# Shaping a nanobody against a CdiI immunity protein

An aspartate sits partway along a helix of our target, a negative charge among alanines, leucines and a nearby phenylalanine. The target is a bacterial CdiI immunity protein domain-containing protein, and the binder is a nanobody. All structures and binding effects here are computed rather than measured, so they may be mistaken.

Target sequence: MGLLYPTMRRELFEYLEWLSRAPSPSSEKDQEMVDHVVHFFFDDTGLADDPLRAVGAFLYDRQEAVAVARVVAEIDQILLRYGTERPNRFYLQAPEWAELTRLAGDTYRRLVTSDTALEES

Starting nanobody: EVQLVESGGGLVQAGGSLRLSCAASGSISRVLSMGWYRQAPGKQRVVVASIFAEEVILYSNSVKGRFTISRDNAKNTVYLQMNSLKPEDTAVYYCWLRLSLNDNYWGQGTQVTVSS

Numbering runs sequentially along each chain, not by an antibody scheme. That aspartate is the target's Asp76, initially met by the binder's Leu32, Ser33, Phe52 and Arg98. Each variant is made from the baseline, the best design so far, and compared with it.

## 1. What happens when CDR1 trades charge for a ring?

Phenylalanine in place of the binder's Arg30, with glycine in place of Ser50 in CDR2, is strongly disfavored by the calculation. The ring still touches target Asp49 but cannot keep arginine's salt bridge. Gly50 gives up a faint contact with target Gln77, while binder Phe52 gains Gln77 and leaves target Ala48 and Val72. Either change could be responsible.

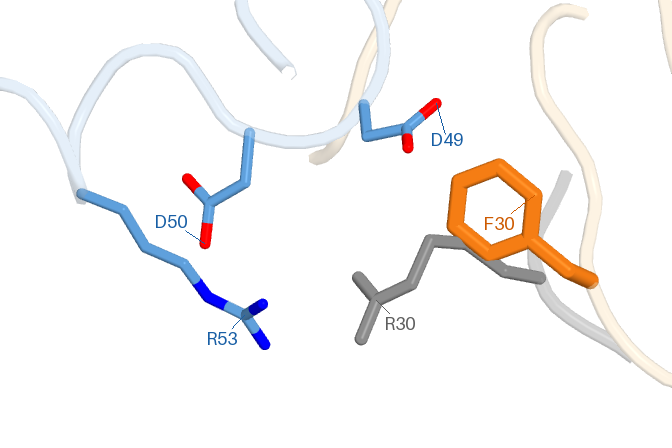
Phenylalanine (orange) in place of binder Arg30 (gray), with target Asp49, Asp50 and Arg53 in blue. These views use one predicted model apiece and draw its polar contacts as dashes; a bond that most other predictions lack is treated as absent in the text.

## 2. What about a change in every CDR?

Lysine in place of the binder's Arg30, tyrosine in place of Phe52 and glycine in place of Asn102 are predicted to impair binding severely. No reliable complex emerges, so there are no new contacts to inspect. At stake are the salt bridge to target Asp49, a largely nonpolar patch around Val72 and a hydrogen bond to Thr84.

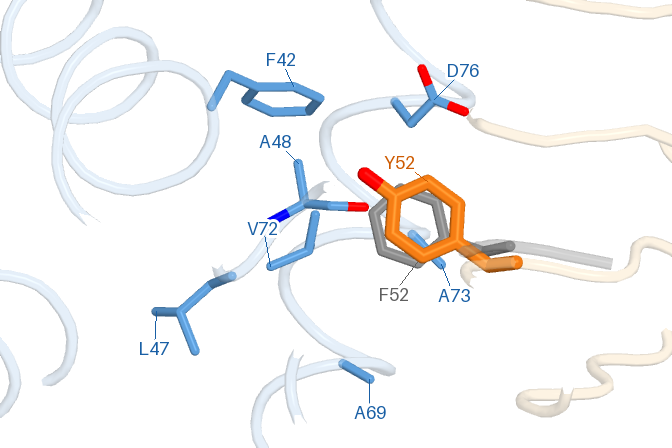
Tyrosine in place of binder Phe52, near target Ala48, Val72, Ala73 and Asp76.

## 3. How do an amide and a proline fare?

Asparagine in place of the binder's Ala53, with proline in place of Leu101, is predicted to be very damaging. Asn53 trades contact with target Pro51 for hydrogen bonds to the backbone of Ala48 and Asp49. Pro101 keeps target Phe42 but loses Leu79. Lost nonpolar contact, or a constrained CDR3, may outweigh the new bonds.

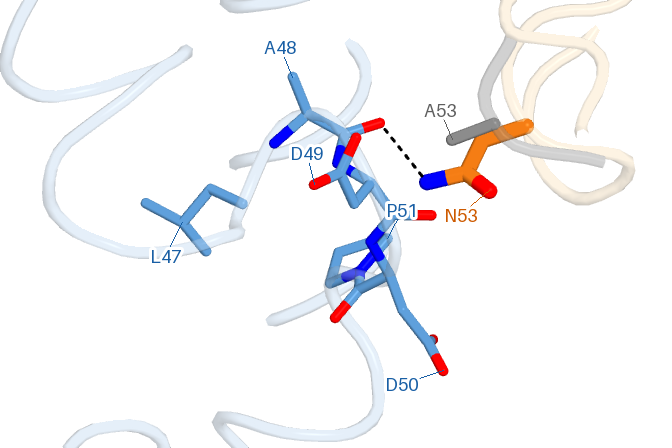
Asparagine in place of binder Ala53, beside target Ala48, Asp49 and Pro51.

## 4. What do smaller side chains do at 30 and 96?

The calculation favors lysine in place of the binder's Arg30 together with leucine in place of Trp96, and this becomes the baseline. Lys30 touches target Asp49 without the salt bridge, but also without the like-charge encounter with target Arg53. Leu96 keeps tryptophan's contact with target Leu80.

Elsewhere, binder Tyr37 and Leu58 engage target Gln77, while binder Ser33 and Trp106 let go of Asp76 and Leu80 respectively. Less bulk at 96 may let the nanobody settle differently, though neither change is tested alone.

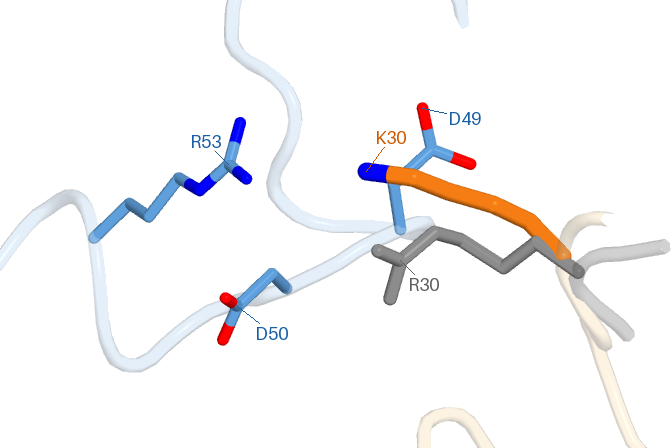
Lysine in place of binder Arg30, near target Asp49, Asp50 and Arg53.

## 5. What follows from enlarging 32 and trimming 55?

Phenylalanine in place of the binder's Leu32, plus glycine in place of Glu55, is predicted to destabilize the complex greatly. The nanobody's position becomes uncertain. Leu32 lies against target Ala48 and Asp76 in the baseline, and Glu55 pairs with target Arg62, a salt bridge that glycine cannot make.

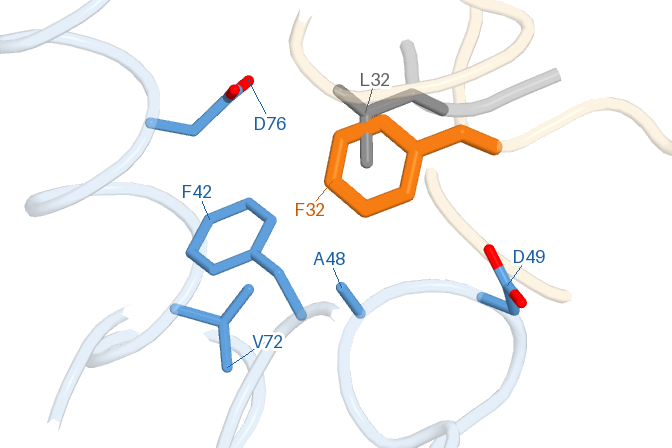
Phenylalanine in place of binder Leu32, near target Phe42, Ala48 and Asp76.

## 6. How does CDR2 take a glycine and a lysine?

With glycine in place of the binder's Ala53 and lysine in place of Leu58, the variant is predicted to be highly deleterious. Again the model cannot place it dependably. Glycine removes the methyl group that meets target Pro51. Lysine brings positive charge to a spot against target Ala73 and Gln77, where nearby Arg70 could repel it.

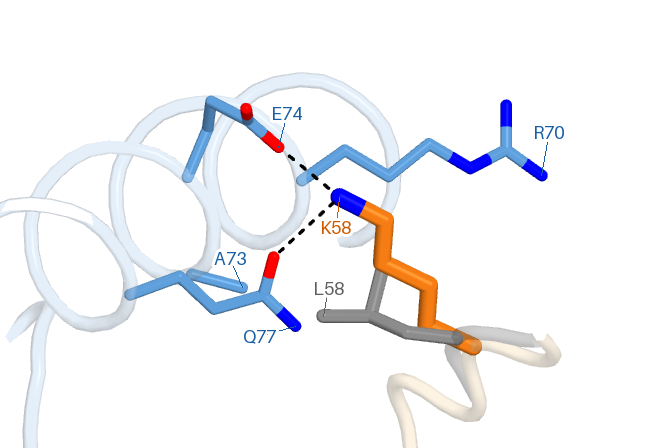
Lysine in place of binder Leu58, near target Arg70, Ala73 and Gln77.

## 7. What does rearranging CDR1's nonpolar residues do?

Methionine in place of the binder's Leu32 and valine in place of Met34 are predicted to improve binding, and both carry forward. Flexible, unbranched Met32 keeps target Ala48 and reaches Phe42 instead of Asp76, a plausible match for a greasy side chain. Position 34 has no lasting target contact either way, so any effect is probably indirect. The backbone of binder Ile57 also gains a hydrogen bond to target Arg70.

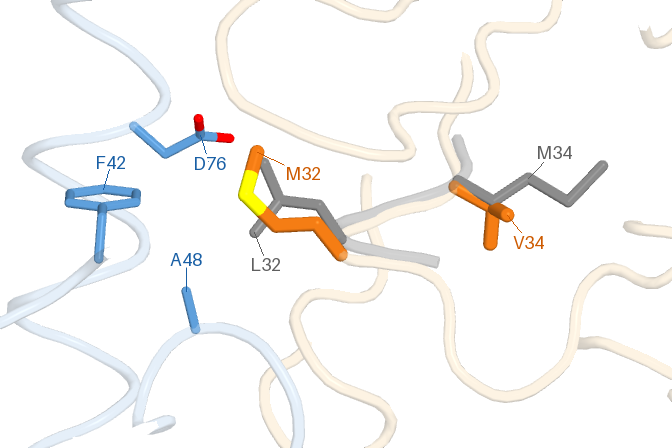
Methionine and valine in place of binder Leu32 and Met34, with target Phe42, Ala48 and Asp76.

## 8. What about branched side chains at 53 and 101?

Leucine in place of the binder's Ala53, with isoleucine in place of Leu101, is disfavored by the calculation. Ile101 preserves contact with target Phe42 and Leu79. Leu53 adds target Ala48 and Asp49 to Pro51, but binder Met32 and Phe52 both lose Ala48. Leucine may simply displace its neighbors.

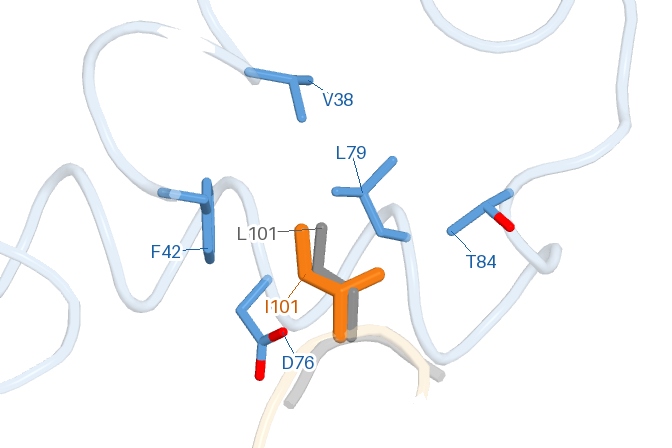
Isoleucine in place of binder Leu101, near target Phe42 and Leu79.

## 9. How does a larger ring behave at 52?

Tryptophan in place of the binder's Phe52 and isoleucine in place of Asn102 are predicted to be very damaging. Trp52 meets the same target residues as before, while binder Ala53 and Glu55 slip off target Pro51. Ile102 cannot keep the hydrogen bond to target Thr84. A shifted CDR2 or that missing bond could explain the result.

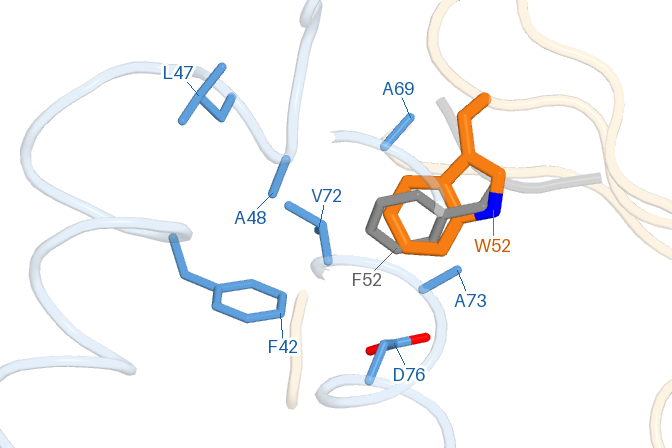
Tryptophan in place of binder Phe52, near target Ala48, Val72, Ala73 and Asp76.

## 10. Is one positive charge like another at 98?

Lysine in place of the binder's Arg98, paired with leucine in place of Ala53, is predicted to impair binding sharply. Lys98 keeps the salt bridge to target Asp76 but loses Leu80. Leu53 spreads toward target Ala69, and binder Phe52 again loses target Ala48. The drop exceeds that of the earlier Leu53 variant, suggesting that arginine's broad, flat tip offers more than charge.

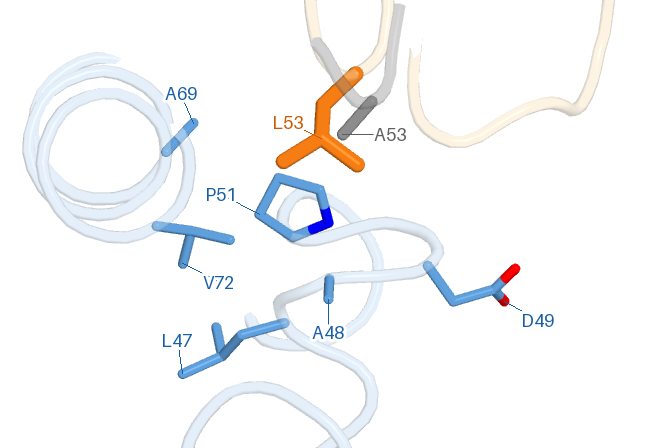
Leucine in place of binder Ala53, near target Ala48, Asp49, Pro51 and Ala69.

## 11. What comes of bulk at 32 and an acid at 57?

The calculation disfavors tryptophan in place of the binder's Met32 combined with aspartate in place of Ile57. Trp32 adds target Asp49 to Phe42 and Ala48. Asp57 only grazes target Arg70, and the backbone hydrogen bond disappears. Opposite charges near each other do not guarantee a salt bridge.

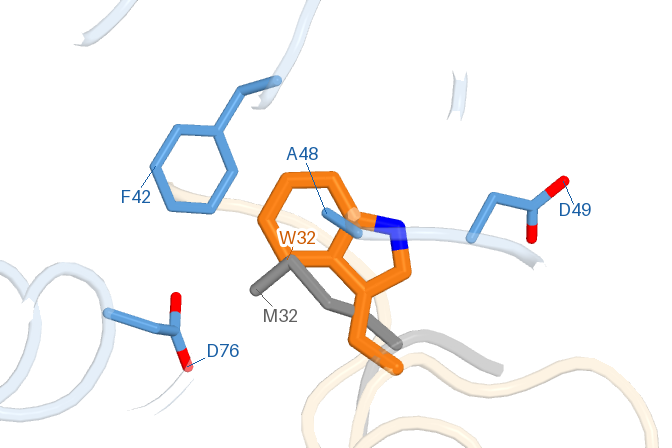
Tryptophan in place of binder Met32, near target Phe42, Ala48 and Asp49.

## 12. How do rings in CDR2 combine with a charge in CDR3?

Proline in place of the binder's Val56, phenylalanine in place of Leu58 and lysine in place of Asn104 are predicted to destabilize the complex severely. No trustworthy arrangement is found. In the baseline, Val56 and Leu58 line the target helix from Ala69 to Gln77, while Asn104 merely brushes Leu80. Proline could distort CDR2, but the cause is unresolved.

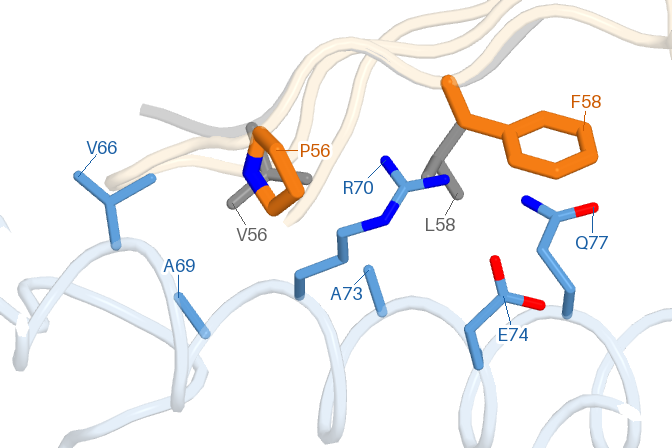
Phenylalanine and proline in place of binder Leu58 and Val56, laid onto the baseline's pose near target Ala69, Arg70, Ala73 and Gln77.

## 13. What do aromatics do at 32 and 96?

Phenylalanine in place of the binder's Met32, with tryptophan in place of Leu96, is predicted to be strongly deleterious. Phe32 adds contact with target Asp49, and Trp96 still meets Leu80. Binder Tyr37, however, loses the hydrogen bond to target Gln77 that arrived with Leu96. This supports the inference that a smaller residue at 96 permits that bond.

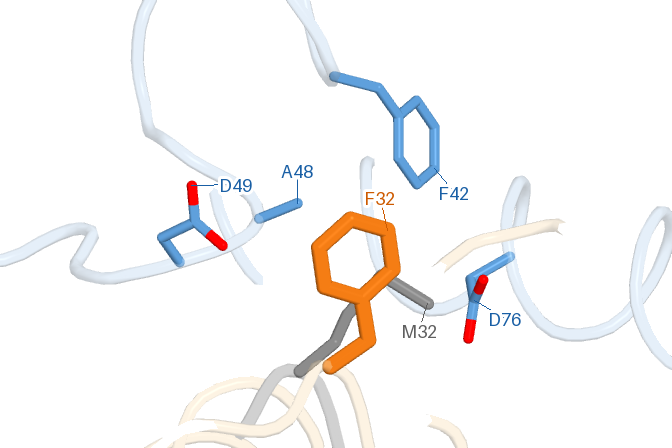
Phenylalanine in place of binder Met32, near target Phe42, Ala48 and Asp49.

## 14. How do neutral polar residues fare in CDR3?

Glutamine in place of the binder's Leu96 and threonine in place of Arg98 are heavily disfavored by the calculation, which settles on no dependable complex. Both original residues rest against target Leu80. Glutamine is a more polar partner for it, and short, uncharged threonine cannot form a salt bridge with target Asp76.

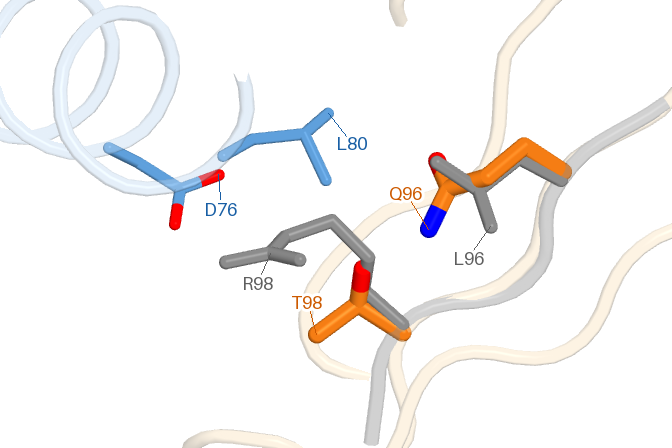
Threonine and glutamine in place of binder Arg98 and Leu96, laid onto the baseline's pose near target Asp76 and Leu80.

## 15. What about neighboring rings in CDR2?

Alanine in place of the binder's Ser50, tyrosine in place of Phe52 and phenylalanine in place of Ala53 are predicted to be advantageous, giving a new baseline. Tyr52 hydrogen-bonds to target Asp76 and Gln77, leaving Ala48 and Val72. Phe53 takes over those residues and also covers target Pro51 and Ala69. Ala50, like serine, only skims target Gln77, and binder Met32 moves from Phe42 and Ala48 to Asp76.

The rings appear to divide the polar and nonpolar work. Tyr52 also features in the disfavored second variant, so its value may depend on its companions.

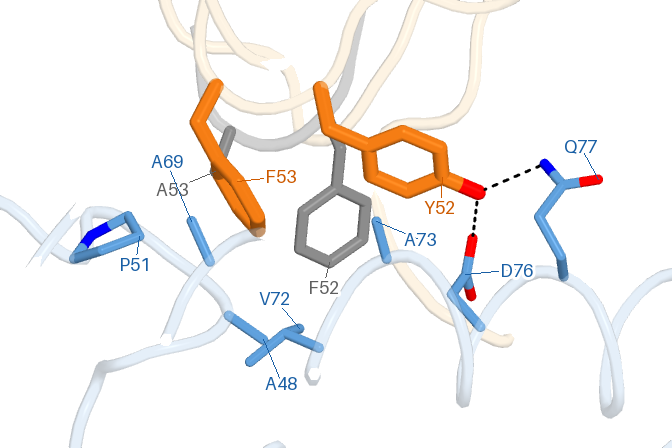
Tyrosine and phenylalanine in place of binder Phe52 and Ala53, with target Ala48, Pro51, Val72, Asp76 and Gln77.

## 16. What if rings are swapped around at 52, 53 and 96?

Proline in place of the binder's Tyr52, leucine in place of Phe53 and phenylalanine in place of Leu96 are predicted to impair binding greatly. The binding geometry is left undetermined. Proline cannot supply tyrosine's hydrogen bonds, leucine offers less surface to the patch around target Pro51, and bulk returns beside target Leu80.

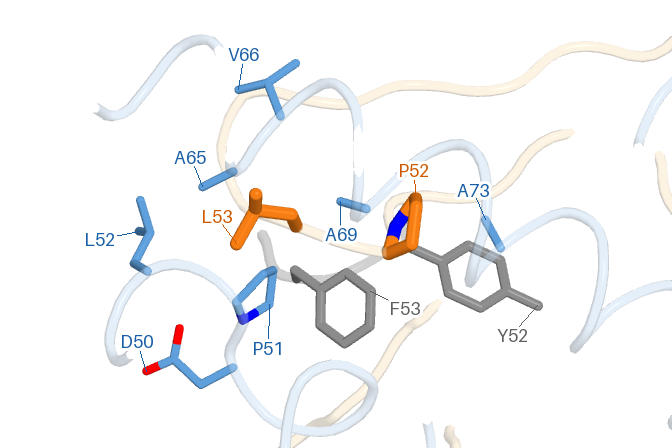
Leucine and proline in place of binder Phe53 and Tyr52, near target Pro51, Ala69 and Ala73.

## 17. What happens with one hydroxyl less and one acid more?

Phenylalanine in place of the binder's Tyr52, with aspartate in place of Asn102, is predicted to destabilize the complex. The ring still lies against target Ala73, Asp76 and Gln77, but its hydrogen bonds vanish, and binder Val47 loses Gln77. Position 102 has no stable target contact before or after. That points to the missing hydroxyl, though the added charge could contribute.

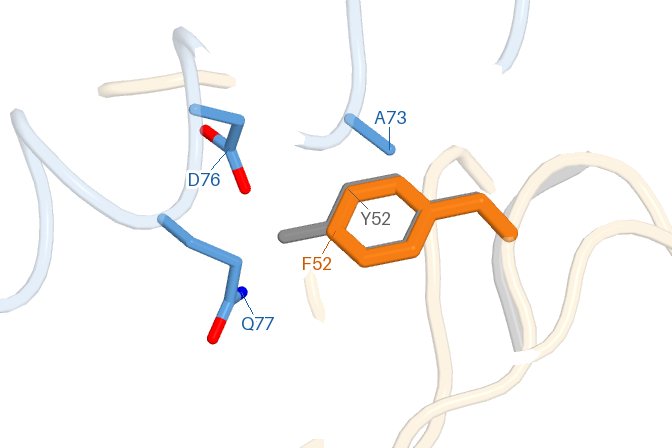
Phenylalanine in place of binder Tyr52, with target Ala73, Asp76 and Gln77.

## What does this target want from a binder?

The best design is variant 15, predicted to bind far better than the start, with a confidently modelled interface. It carries Lys30, Met32, Val34, Ala50, Tyr52, Phe53 and Leu96.

Final nanobody: EVQLVESGGGLVQAGGSLRLSCAASGSISKVMSVGWYRQAPGKQRVVVAAIYFEEVILYSNSVKGRFTISRDNAKNTVYLQMNSLKPEDTAVYYCLLRLSLNDNYWGQGTQVTVSS

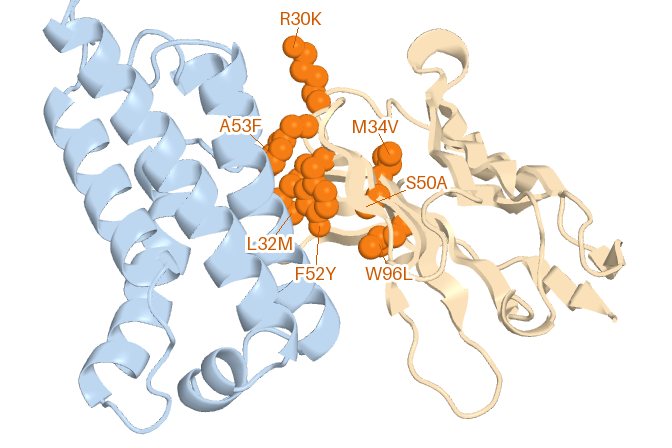
The final complex, with the target pale blue, the binder pale orange and side chains that differ from the start as orange spheres.

The predictions favor polar partners for target Asp76 and Gln77: arginine at binder position 98 for the salt bridge, and tyrosines at 52 and 37 for hydrogen bonds. At the edges, binder Glu55 pairs with target Arg62, and framework Gln44 bonds to target Arg81.

Around these, they favor nonpolar side chains of the appropriate size. Binder Phe53 covers target Ala48, Pro51, Ala69 and Val72, binder Leu96 meets Leu80, and binder Leu101 spans Phe42 and Leu79. Binder Val56 and Leu58 lie along the helix.

Variants with aromatics at binder position 32, renewed bulk at 96, leucine at 53, a replaced Arg98, or new prolines or glycines at the interface are all disfavored. These changes always come with others, so treat them as cautions rather than isolated effects.